# An antibody Fv against a maleylpyruvate isomerase N-terminal domain-containing protein

The starting design is an antibody Fv that sits on a patch of helices and loops in its target, a maleylpyruvate isomerase N-terminal domain-containing protein from Actinomycetes. Nothing here has been made or assayed: all structures and outcomes are computed.

Target sequence: MMIFGPAIDTRPLFPRERRALLDLLGSLDPRDWARPTVCPGWNVHDVVGHVLNDYLRRLSGSRDGHGGAIFVGDETLPAYLARTNEEFVRAIRQCSPQVMIELLAHLGPKLDAL

Starting design: VH: QVQLQESGPGLVKPSETLSLTCTVSGGSISSDGLDWGWIRQPPGKGLEWIGSIHYGGGADYNPSLKSRVTISVDTSKNQFSLKMNSMTAADTAVYYCAREEYIVIISVSSHSWMDFDYWGQGTLVTVSS VL: QSALTQPPSVSGAPGQRVAISCTGSSAKSGGPLVVHWYQQLPRTAPKLLIYGNFKRASGVPDRFSGSQSGTSASLVITGLQPEDEADYFCQSYDYRTKISVFGTGTKVTVL

Modelled complex:
């Protein structure tokens, strides 16, 4: 069986789409957070962590003007994003699903105001 | 290639307990993206989902059967099992085990689904005095 | 409700198009209806045919396709062939309740 789906969309979700995401996440059992996704190497927990990272970057960077992580060497923008995304996903693995859901719900309306 | 095979008695007396085992070969039952299910089909009739289990032991059941069904898993034998109490003539059916692919999609249209992508051959269970 | 209703039978001549509907209650919490389709040839186990409303399982010919609109999904067979004579079942899963439901089944007869 081939599993497919669109690439993960990192753009901010509209309130209706965020509501669907939060409803889905709230329905998941602990076992579901370890399930694989269409993103190779990232389980559900990792993908949700990536969505949270996008929220943080947009608020911190676009709203607050804070500089992000430093480019290293001669890395291209795609390489920079791949590296920093993976770093955050690995770091956020220590964070519980409940806290991530709460942060998404809390920060989401702030993104809507941008 | 993943294969599933049901085993167990083909004849069960009324009021007794049915026990079936599904043996999985060509793949591991211990996979985070997969669930394992039991479906039955009375002769000449449609398909009825009985229940599903994840290898860590979490199970979900058809509400109409839940009071008398237990599904379990034995990861060391790569097997999962169905136990159904209080059998009656209405429980006469072909019993299938199946692999379920559980998909979580996080996107602009977040949702999840479960489909049954590999099936056993089925085993007829007759409930007769 | 969680029931999935299909017509009991449809028929067509070789080469024709037949369509099988699968109608269920809308998901009350918002998600779209996602339906999978199974073909059951006489005296055999069901076989996954279409998943995620539109995707063909491995080895399934192009003449099988799926669609979805509102609370209904459809399986379409074009260029109907004698070997397509079988029972067809839809199935859905409700992630809120964790319940899987099969449709009532449709017998396709090739005239």
């Amino acid at each position: 069986m081939m599993i497919f789906g669109p690439a993960i969309d990192t753009r901010p979700l509209f309130p209706r789409e965020r509501r669907a995401l939060l409803d889905l996440l709230g329905s998941l059992d602990p076992r579901d957070w370890a399930r694989p996704t269409v993103c190779p190497g990232w389980n559900v927990h990792d993908v949700v962590g990536h969505v949270l990272n996008d929220y943080l970057r947009r608020l911190s960077g676009s709203r607050d003007g804070h500089g992000g992580a430093i480019f290293v060497g001669d890395e291209t923008l795609p390489a920079y994003l791949a590296r920093t995304n993976e770093e955050f996903v690995r770091a956020i693995r220590q964070c519980s699903p409940q806290v991530m859901i709460e942060l998404l719900a809390h920060l989401g309306p702030k993104l809507d105001a941008l | 290639q993943v294969q599933l095979q049901e085993s167990g008695p083909g004849l069960v007396k009324p009021s007794e307990t049915l026990s079936l085992t599904c043996t999985v070969s060509g793949g591991s039952i211990s996979s985070d993206g997969l669930d394992w299910g039991w479906i039955r089909q009375p002769p000449g009739k449609g398909l009825e989902w009985i229940g599903s289990i994840h290898y860590g032991g979490g199970a979900d059941y058809n509400p109409s059967l839940k009071s008398r069904v237990t599904i379990s898993v034995d990861t060391s034998k790569n097997q999962f099992s169905l136990k159904m109490n209080s059998m009656t003539a209405a429980d006469t059916a072909v019993y299938y085990c199946a692999r379920e692919e559980y998909i979580v999609i996080i996107s602009v249209s977040s949702h999840s689904w479960m489909d049954f992508d590999y099936w056993g051959q089925g085993t007829l269970v007759t409930v007769s005095s | 409700q969680s029931a999935l209703t299909q017509p009991p039978s449809v028929s067509g001549a070789p080469g024709q198009r037949v369509a099988i509907s699968c109608t269920g209650s809308s998901a009350k919490s918002g998600g779209p209806l996602v339906v999978h389709w199974y073909q059951q040839l006489p005296r055999t186990a069901p076989k996954l045919l279409i998943y995620g409303n539109f995707k063909r399982a491995s080895g399934v010919p192009d003449r099988f396709s799926g669609s979805q609109s509102g609370t209904s999904a459809s399986l379409v067979i074009t260029g109907l062939q004698p070997e397509d004579e079988a029972d067809y079942f839809c199935q859905s899963y409700d992630y809120r309740t964790k319940i899987s439901v099969f449709g009532t089944g449709t017998k396709v007869t090739v005239l």

Numbering runs sequentially along each chain, without an antibody scheme. Binder residues are labelled heavy or light.

Heavy CDR-H3 covers a largely hydrophobic surface, with heavy V104 on target V44, heavy I106 on target L21 and V47, and heavy S110 also on L21. Nearby, heavy D35 and D60 form salt bridges with target R35 and R31, respectively. From CDR-L3, light Y95 lies on target L24 and S27, and light K98 pairs with target D32.

## 1. Heavy D32->N + heavy Y102->F + light K98->R

Heavy D32->N + heavy Y102->F + light K98->R seems to help predicted binding, and this candidate becomes the current lead.

Heavy N32 keeps the backbone hydrogen bond to target R35 and adds packing on A34. Heavy F102, lacking the hydroxyl, stays on target R35 and also meets D32. Light K98 had a hydrogen bond to the target S27 backbone and one salt bridge. Light R98 gives up that hydrogen bond but bridges both target D29 and D32, despite lying near the positive R31 and R35. Its broad guanidinium group may suit the pair of acids, but no mutation can be credited alone.

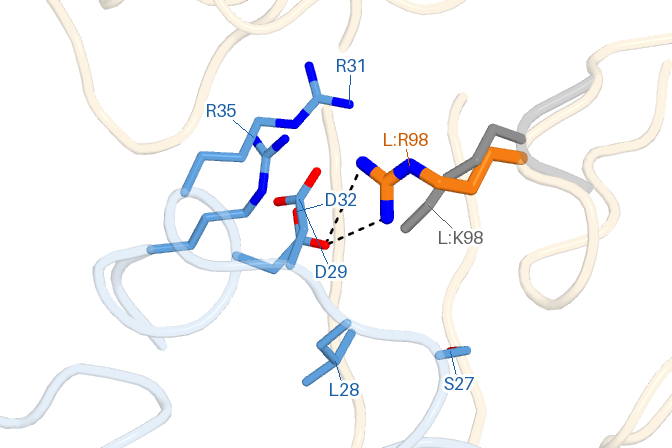
Light K98->R among target S27, D29, R31, D32 and R35, with the old side chain gray, the new one orange and target residues blue. Each close-up shows one of several predicted models, with close polar atoms joined by dashes; the discussion ignores those that don't recur across predictions.

## 2. Heavy V104->I + heavy H111->Y + light Y93->F

The set heavy V104->I + heavy H111->Y + light Y93->F is predicted to underperform the current lead and is dropped.

Heavy position 104, in CDR-H3, moves from target V44 to L28 as it gains a carbon. Heavy position 111 only grazes target L24 with either ring, and light position 93 has no consistent contact before or after. Elsewhere, light R96 gains packing on target D23, while heavy F102 loses target D32. The shifted packing may be the cost, though the three effects cannot be separated.

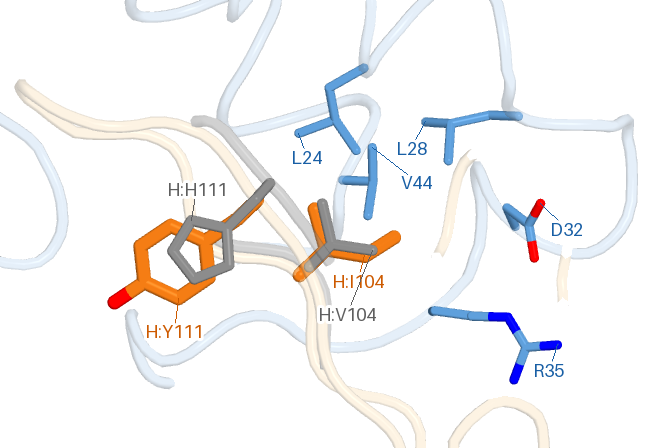
Heavy V104->I + heavy H111->Y with target L24, L28, D32, R35 and V44.

## 3. Heavy S107->P

Against the target, heavy S107->P makes for a better binder in the model, and it is carried forward.

The serine in this CDR-H3 position hardly reaches target L13, whereas proline packs against L13, L21, V47 and V51. A nonpolar ring suits that aliphatic cluster and may also stiffen the loop. Heavy I106 picks up target V44 and heavy S110 picks up L24, while heavy V108 loses its packing on E17.

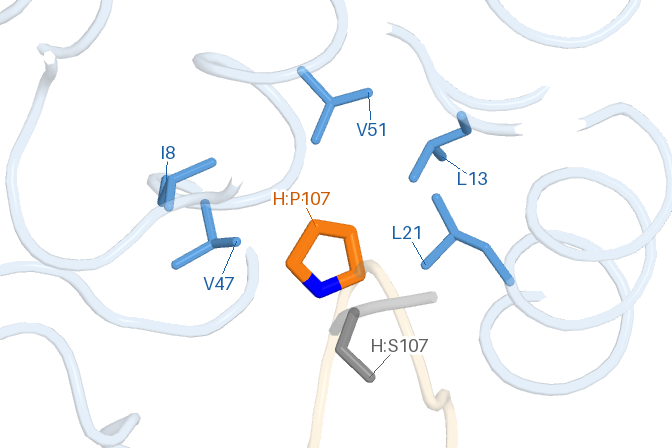
Heavy S107->P with target I8, L13, L21, V47 and V51.

## 4. Heavy S110->D

Under heavy S110->D, predicted affinity falls sharply, so the serine stays.

Heavy S110 rests on target L21 and L24. The variant cannot be placed reliably on the target, so its contacts are unknown. A likely explanation is that a carboxylate pressed against two leucines must shed water without finding a charged partner.

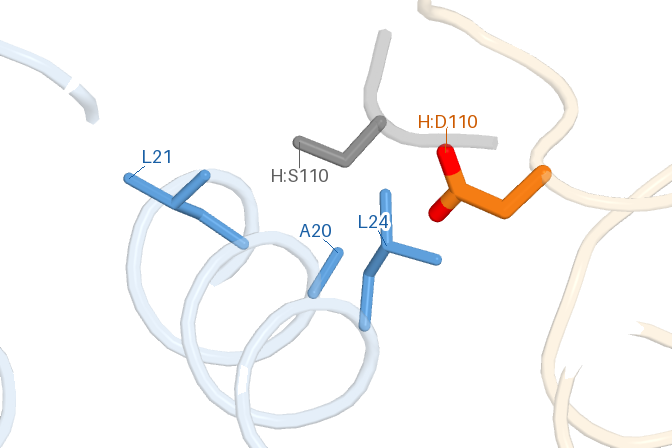
Heavy S110->D, laid onto the earlier design's pose, with target A20, L21 and L24.

## 5. Heavy S112->M

In the heavy S112->M variant, the modelled hold on the target is stronger, making it the current lead.

Serine only brushes target L24. The longer, flexible methionine reaches from CDR-H3 to pack on target L28 and D32, plausibly covering surface that serine left unused. Heavy D35 also gains a second salt bridge, to target R31, and heavy I106 gains target T37. A salt bridge between light R96 and target D23 is lost.

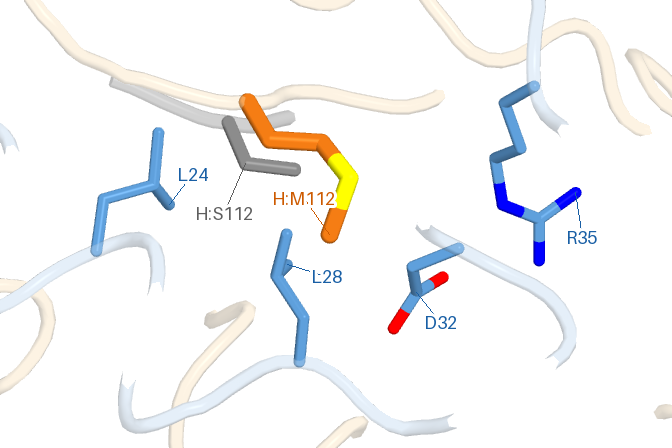
Heavy S112->M with target L24, L28, D32 and R35.

## 6. Heavy V104->I + heavy P107->G + heavy H111->Y

Heavy V104->I + heavy P107->G + heavy H111->Y appears to hurt computed binding and is not kept.

Heavy I104 retains target V44 and trades R35 for L24 and L28, while heavy Y111 again only skims L24. Glycine at heavy 107 gives up proline's packing on target L13, L21 and V51. Heavy I106 also loses target T37 and V44, and heavy S110 loses L24. Removing the ring plausibly loosens the loop, but the other two mutations also appear in unsuccessful candidate 2, so glycine cannot take all the blame.

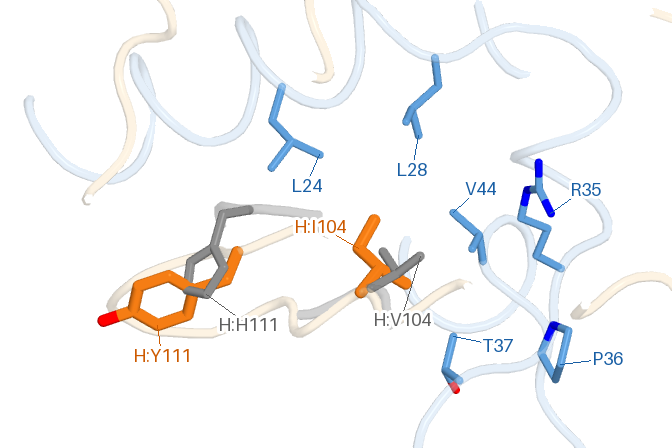
Heavy V104->I + heavy H111->Y with target L24, L28, R35, P36, T37 and V44.

## 7. Light Y95->R

Light Y95->R is expected to fall short of the current lead, which keeps its tyrosine.

Like tyrosine, arginine packs on target L24 and S27, and it adds a salt bridge to D23 and a hydrogen bond to S27. Heavy I106, V108 and M112 gain leucine contacts too. However, heavy D35 loses its bridge to target R31, and heavy I106 leaves T37. Those losses may outweigh the gains, but the contacts do not settle the matter.

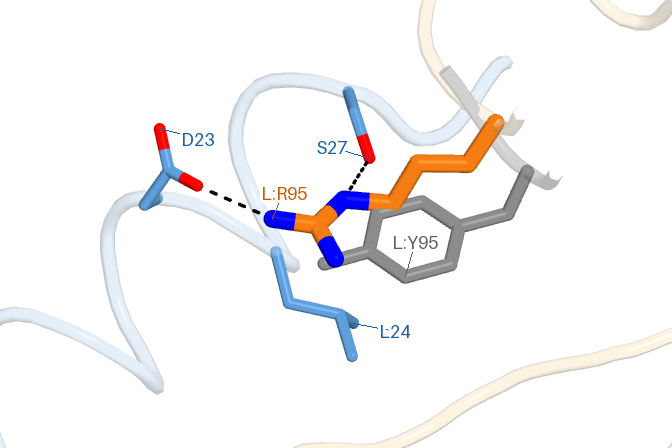
Light Y95->R with target D23, L24 and S27.

## 8. Heavy F102->M + heavy S110->G + light R98->Y

Heavy F102->M + heavy S110->G + light R98->Y makes for a much worse predicted binder and is discarded.

No dependable bound structure emerges. The mutations remove the aromatic ring on target R35, the small side chain on L21 and L24, and the positive charge that pairs with D29 and D32. Any or all of these could be responsible.

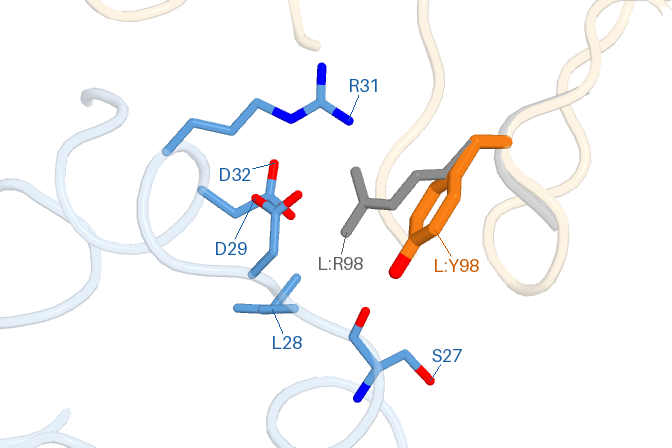
Light R98->Y, laid onto the earlier design's pose, with target S27, L28, D29, R31 and D32.

## 9. Heavy G33->A

Under heavy G33->A, computed affinity holds about steady, and the current lead is unchanged.

This CDR-H1 glycine is in marginal contact with target R35 and P36. Alanine's methyl group packs on P36, so there seems to be room for it, but little to gain.

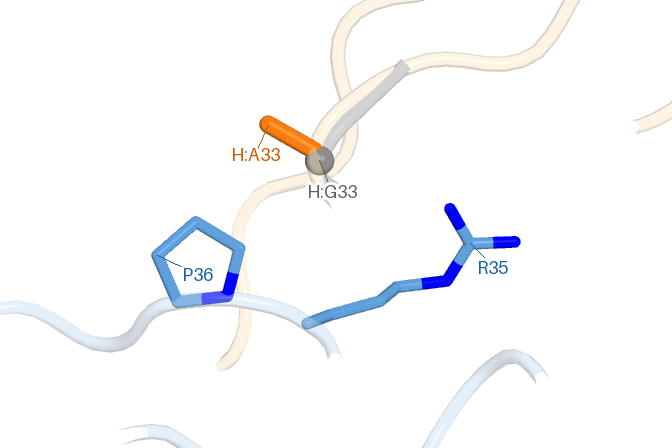
Heavy G33->A with target R35 and P36.

## 10. Light R98->G

With light R98->G, the predicted hold on the target is far weaker, and arginine is retained.

Glycine has no side chain to bridge target D29 and D32, and the model finds no convincing placement for the variant. Added backbone flexibility may contribute. Still, this single mutation suggests that the positive charge anchors the interface, which also fits candidate 8, where tyrosine replaces it.

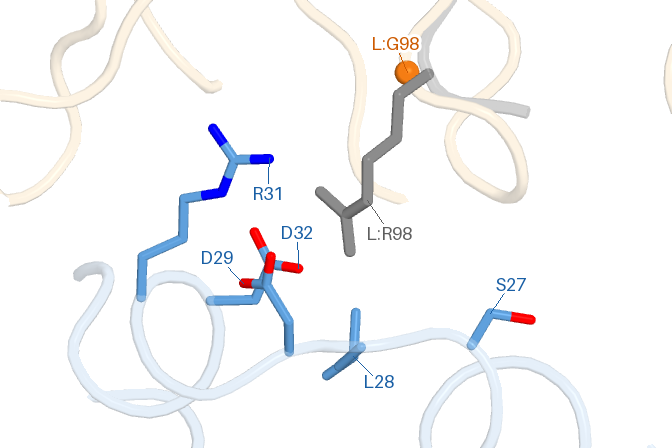
Light R98->G, laid onto the earlier design's pose, with target S27, L28, D29, R31 and D32.

## 11. Heavy G58->S

Heavy G58->S seems to matter little for predicted binding and is not adopted.

The CDR-H2 glycine makes a backbone hydrogen bond to target R31, while serine packs against that arginine instead. One modest contact apparently substitutes for the other.

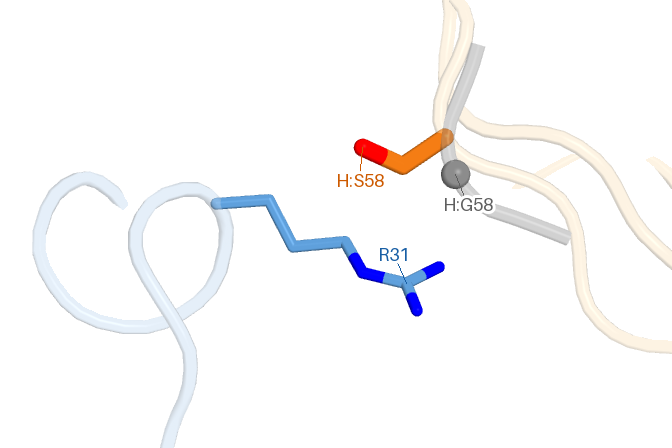
Heavy G58->S with target R31.

## 12. Heavy V108->P

Heavy V108->P roughly matches the current lead in the model and does not replace it.

Valine lies at the fringe of target R11, L13 and E17. Proline packs on E17, and heavy I106 gains target V38. In exchange, heavy I106 loses target L21 and V44, and heavy P107 loses V51. A second consecutive proline may reshape the loop without improving its overall fit.

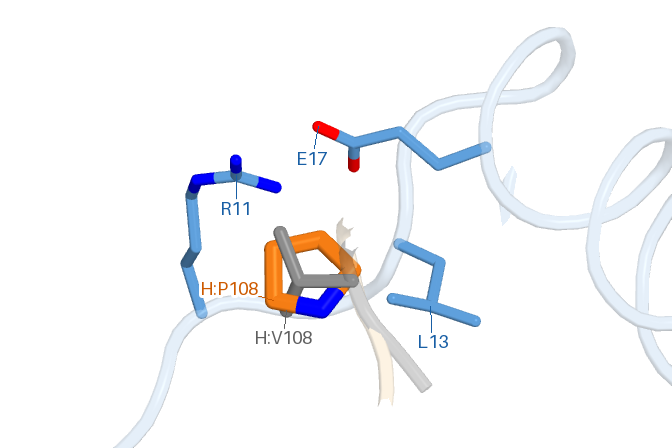
Heavy V108->P with target R11, L13 and E17.

## 13. Heavy V108->R

Heavy V108->R leaves the predicted strength of binding essentially unchanged, so valine remains.

Where valine makes only glancing contact, arginine packs on target R11, L13 and E17, hydrogen-bonds to the R11 backbone and forms a salt bridge with E17. It also brings its charge close to that of R11. Repulsion and the cost of ordering a long side chain may cancel the gains.

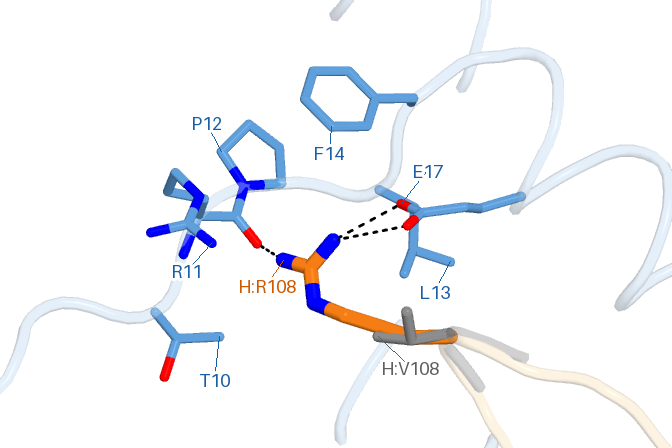
Heavy V108->R with target T10, R11, P12, L13, F14 and E17.

## 14. Heavy D35->S

Under heavy D35->S, expected affinity drops steeply, and the mutation is rejected.

In the current lead, this CDR-H1 aspartate bridges both target R31 and R35. Serine is shorter and neutral, and the variant yields no trustworthy complex. The two neighbouring arginines probably need a negative counter-charge here.

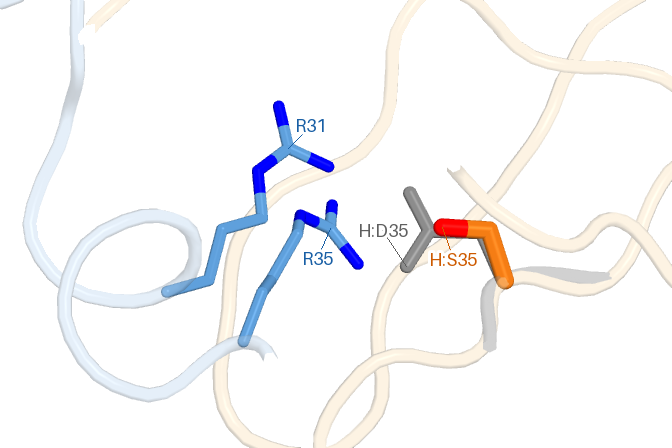
Heavy D35->S with target R31 and R35.

## The final design

The best design is candidate 5, carrying heavy D32->N + heavy Y102->F + heavy S107->P + heavy S112->M + light K98->R. It is predicted to bind far better than the start, and its interface is modelled with confidence.

Final sequence: VH: QVQLQESGPGLVKPSETLSLTCTVSGGSISSNGLDWGWIRQPPGKGLEWIGSIHYGGGADYNPSLKSRVTISVDTSKNQFSLKMNSMTAADTAVYYCAREEFIVIIPVSSHMWMDFDYWGQGTLVTVSS VL: QSALTQPPSVSGAPGQRVAISCTGSSAKSGGPLVVHWYQQLPRTAPKLLIYGNFKRASGVPDRFSGSQSGTSASLVITGLQPEDEADYFCQSYDYRTRISVFGTGTKVTVL

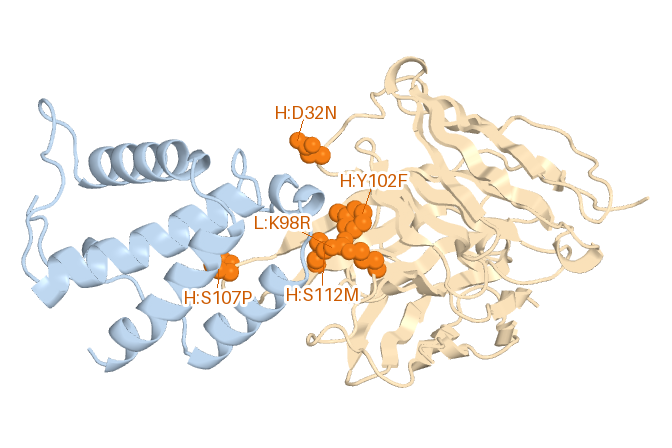
The whole final complex, with the target pale blue, the binder pale orange and side chains that differ from the start as orange spheres.

## What this target wants

The predictions favor complementary charges along the target loop: an acid at heavy 35 for R31 and R35, and arginine at light 98 for D29 and D32. Heavy D60 also pairs with target R31, though it is never varied.

On the hydrophobic surface, they favor nonpolar CDR-H3 side chains: proline at heavy 107 against target L13, L21 and V51, and methionine at heavy 112 against L28. Heavy I106, also unvaried, packs broadly alongside. Small, neutral serine suits heavy 110, and tyrosine is preferred to arginine at light 95. Heavy N32 and F102 are supported only as part of a set.

The predictions argue against stripping the charge from heavy 35 or light 98, placing an acid against target L21 and L24, and the tested sets containing heavy V104->I + heavy H111->Y. Heavy 33, 58 and 108 tolerate the mutations tried, but their added contacts bring no clear predicted benefit.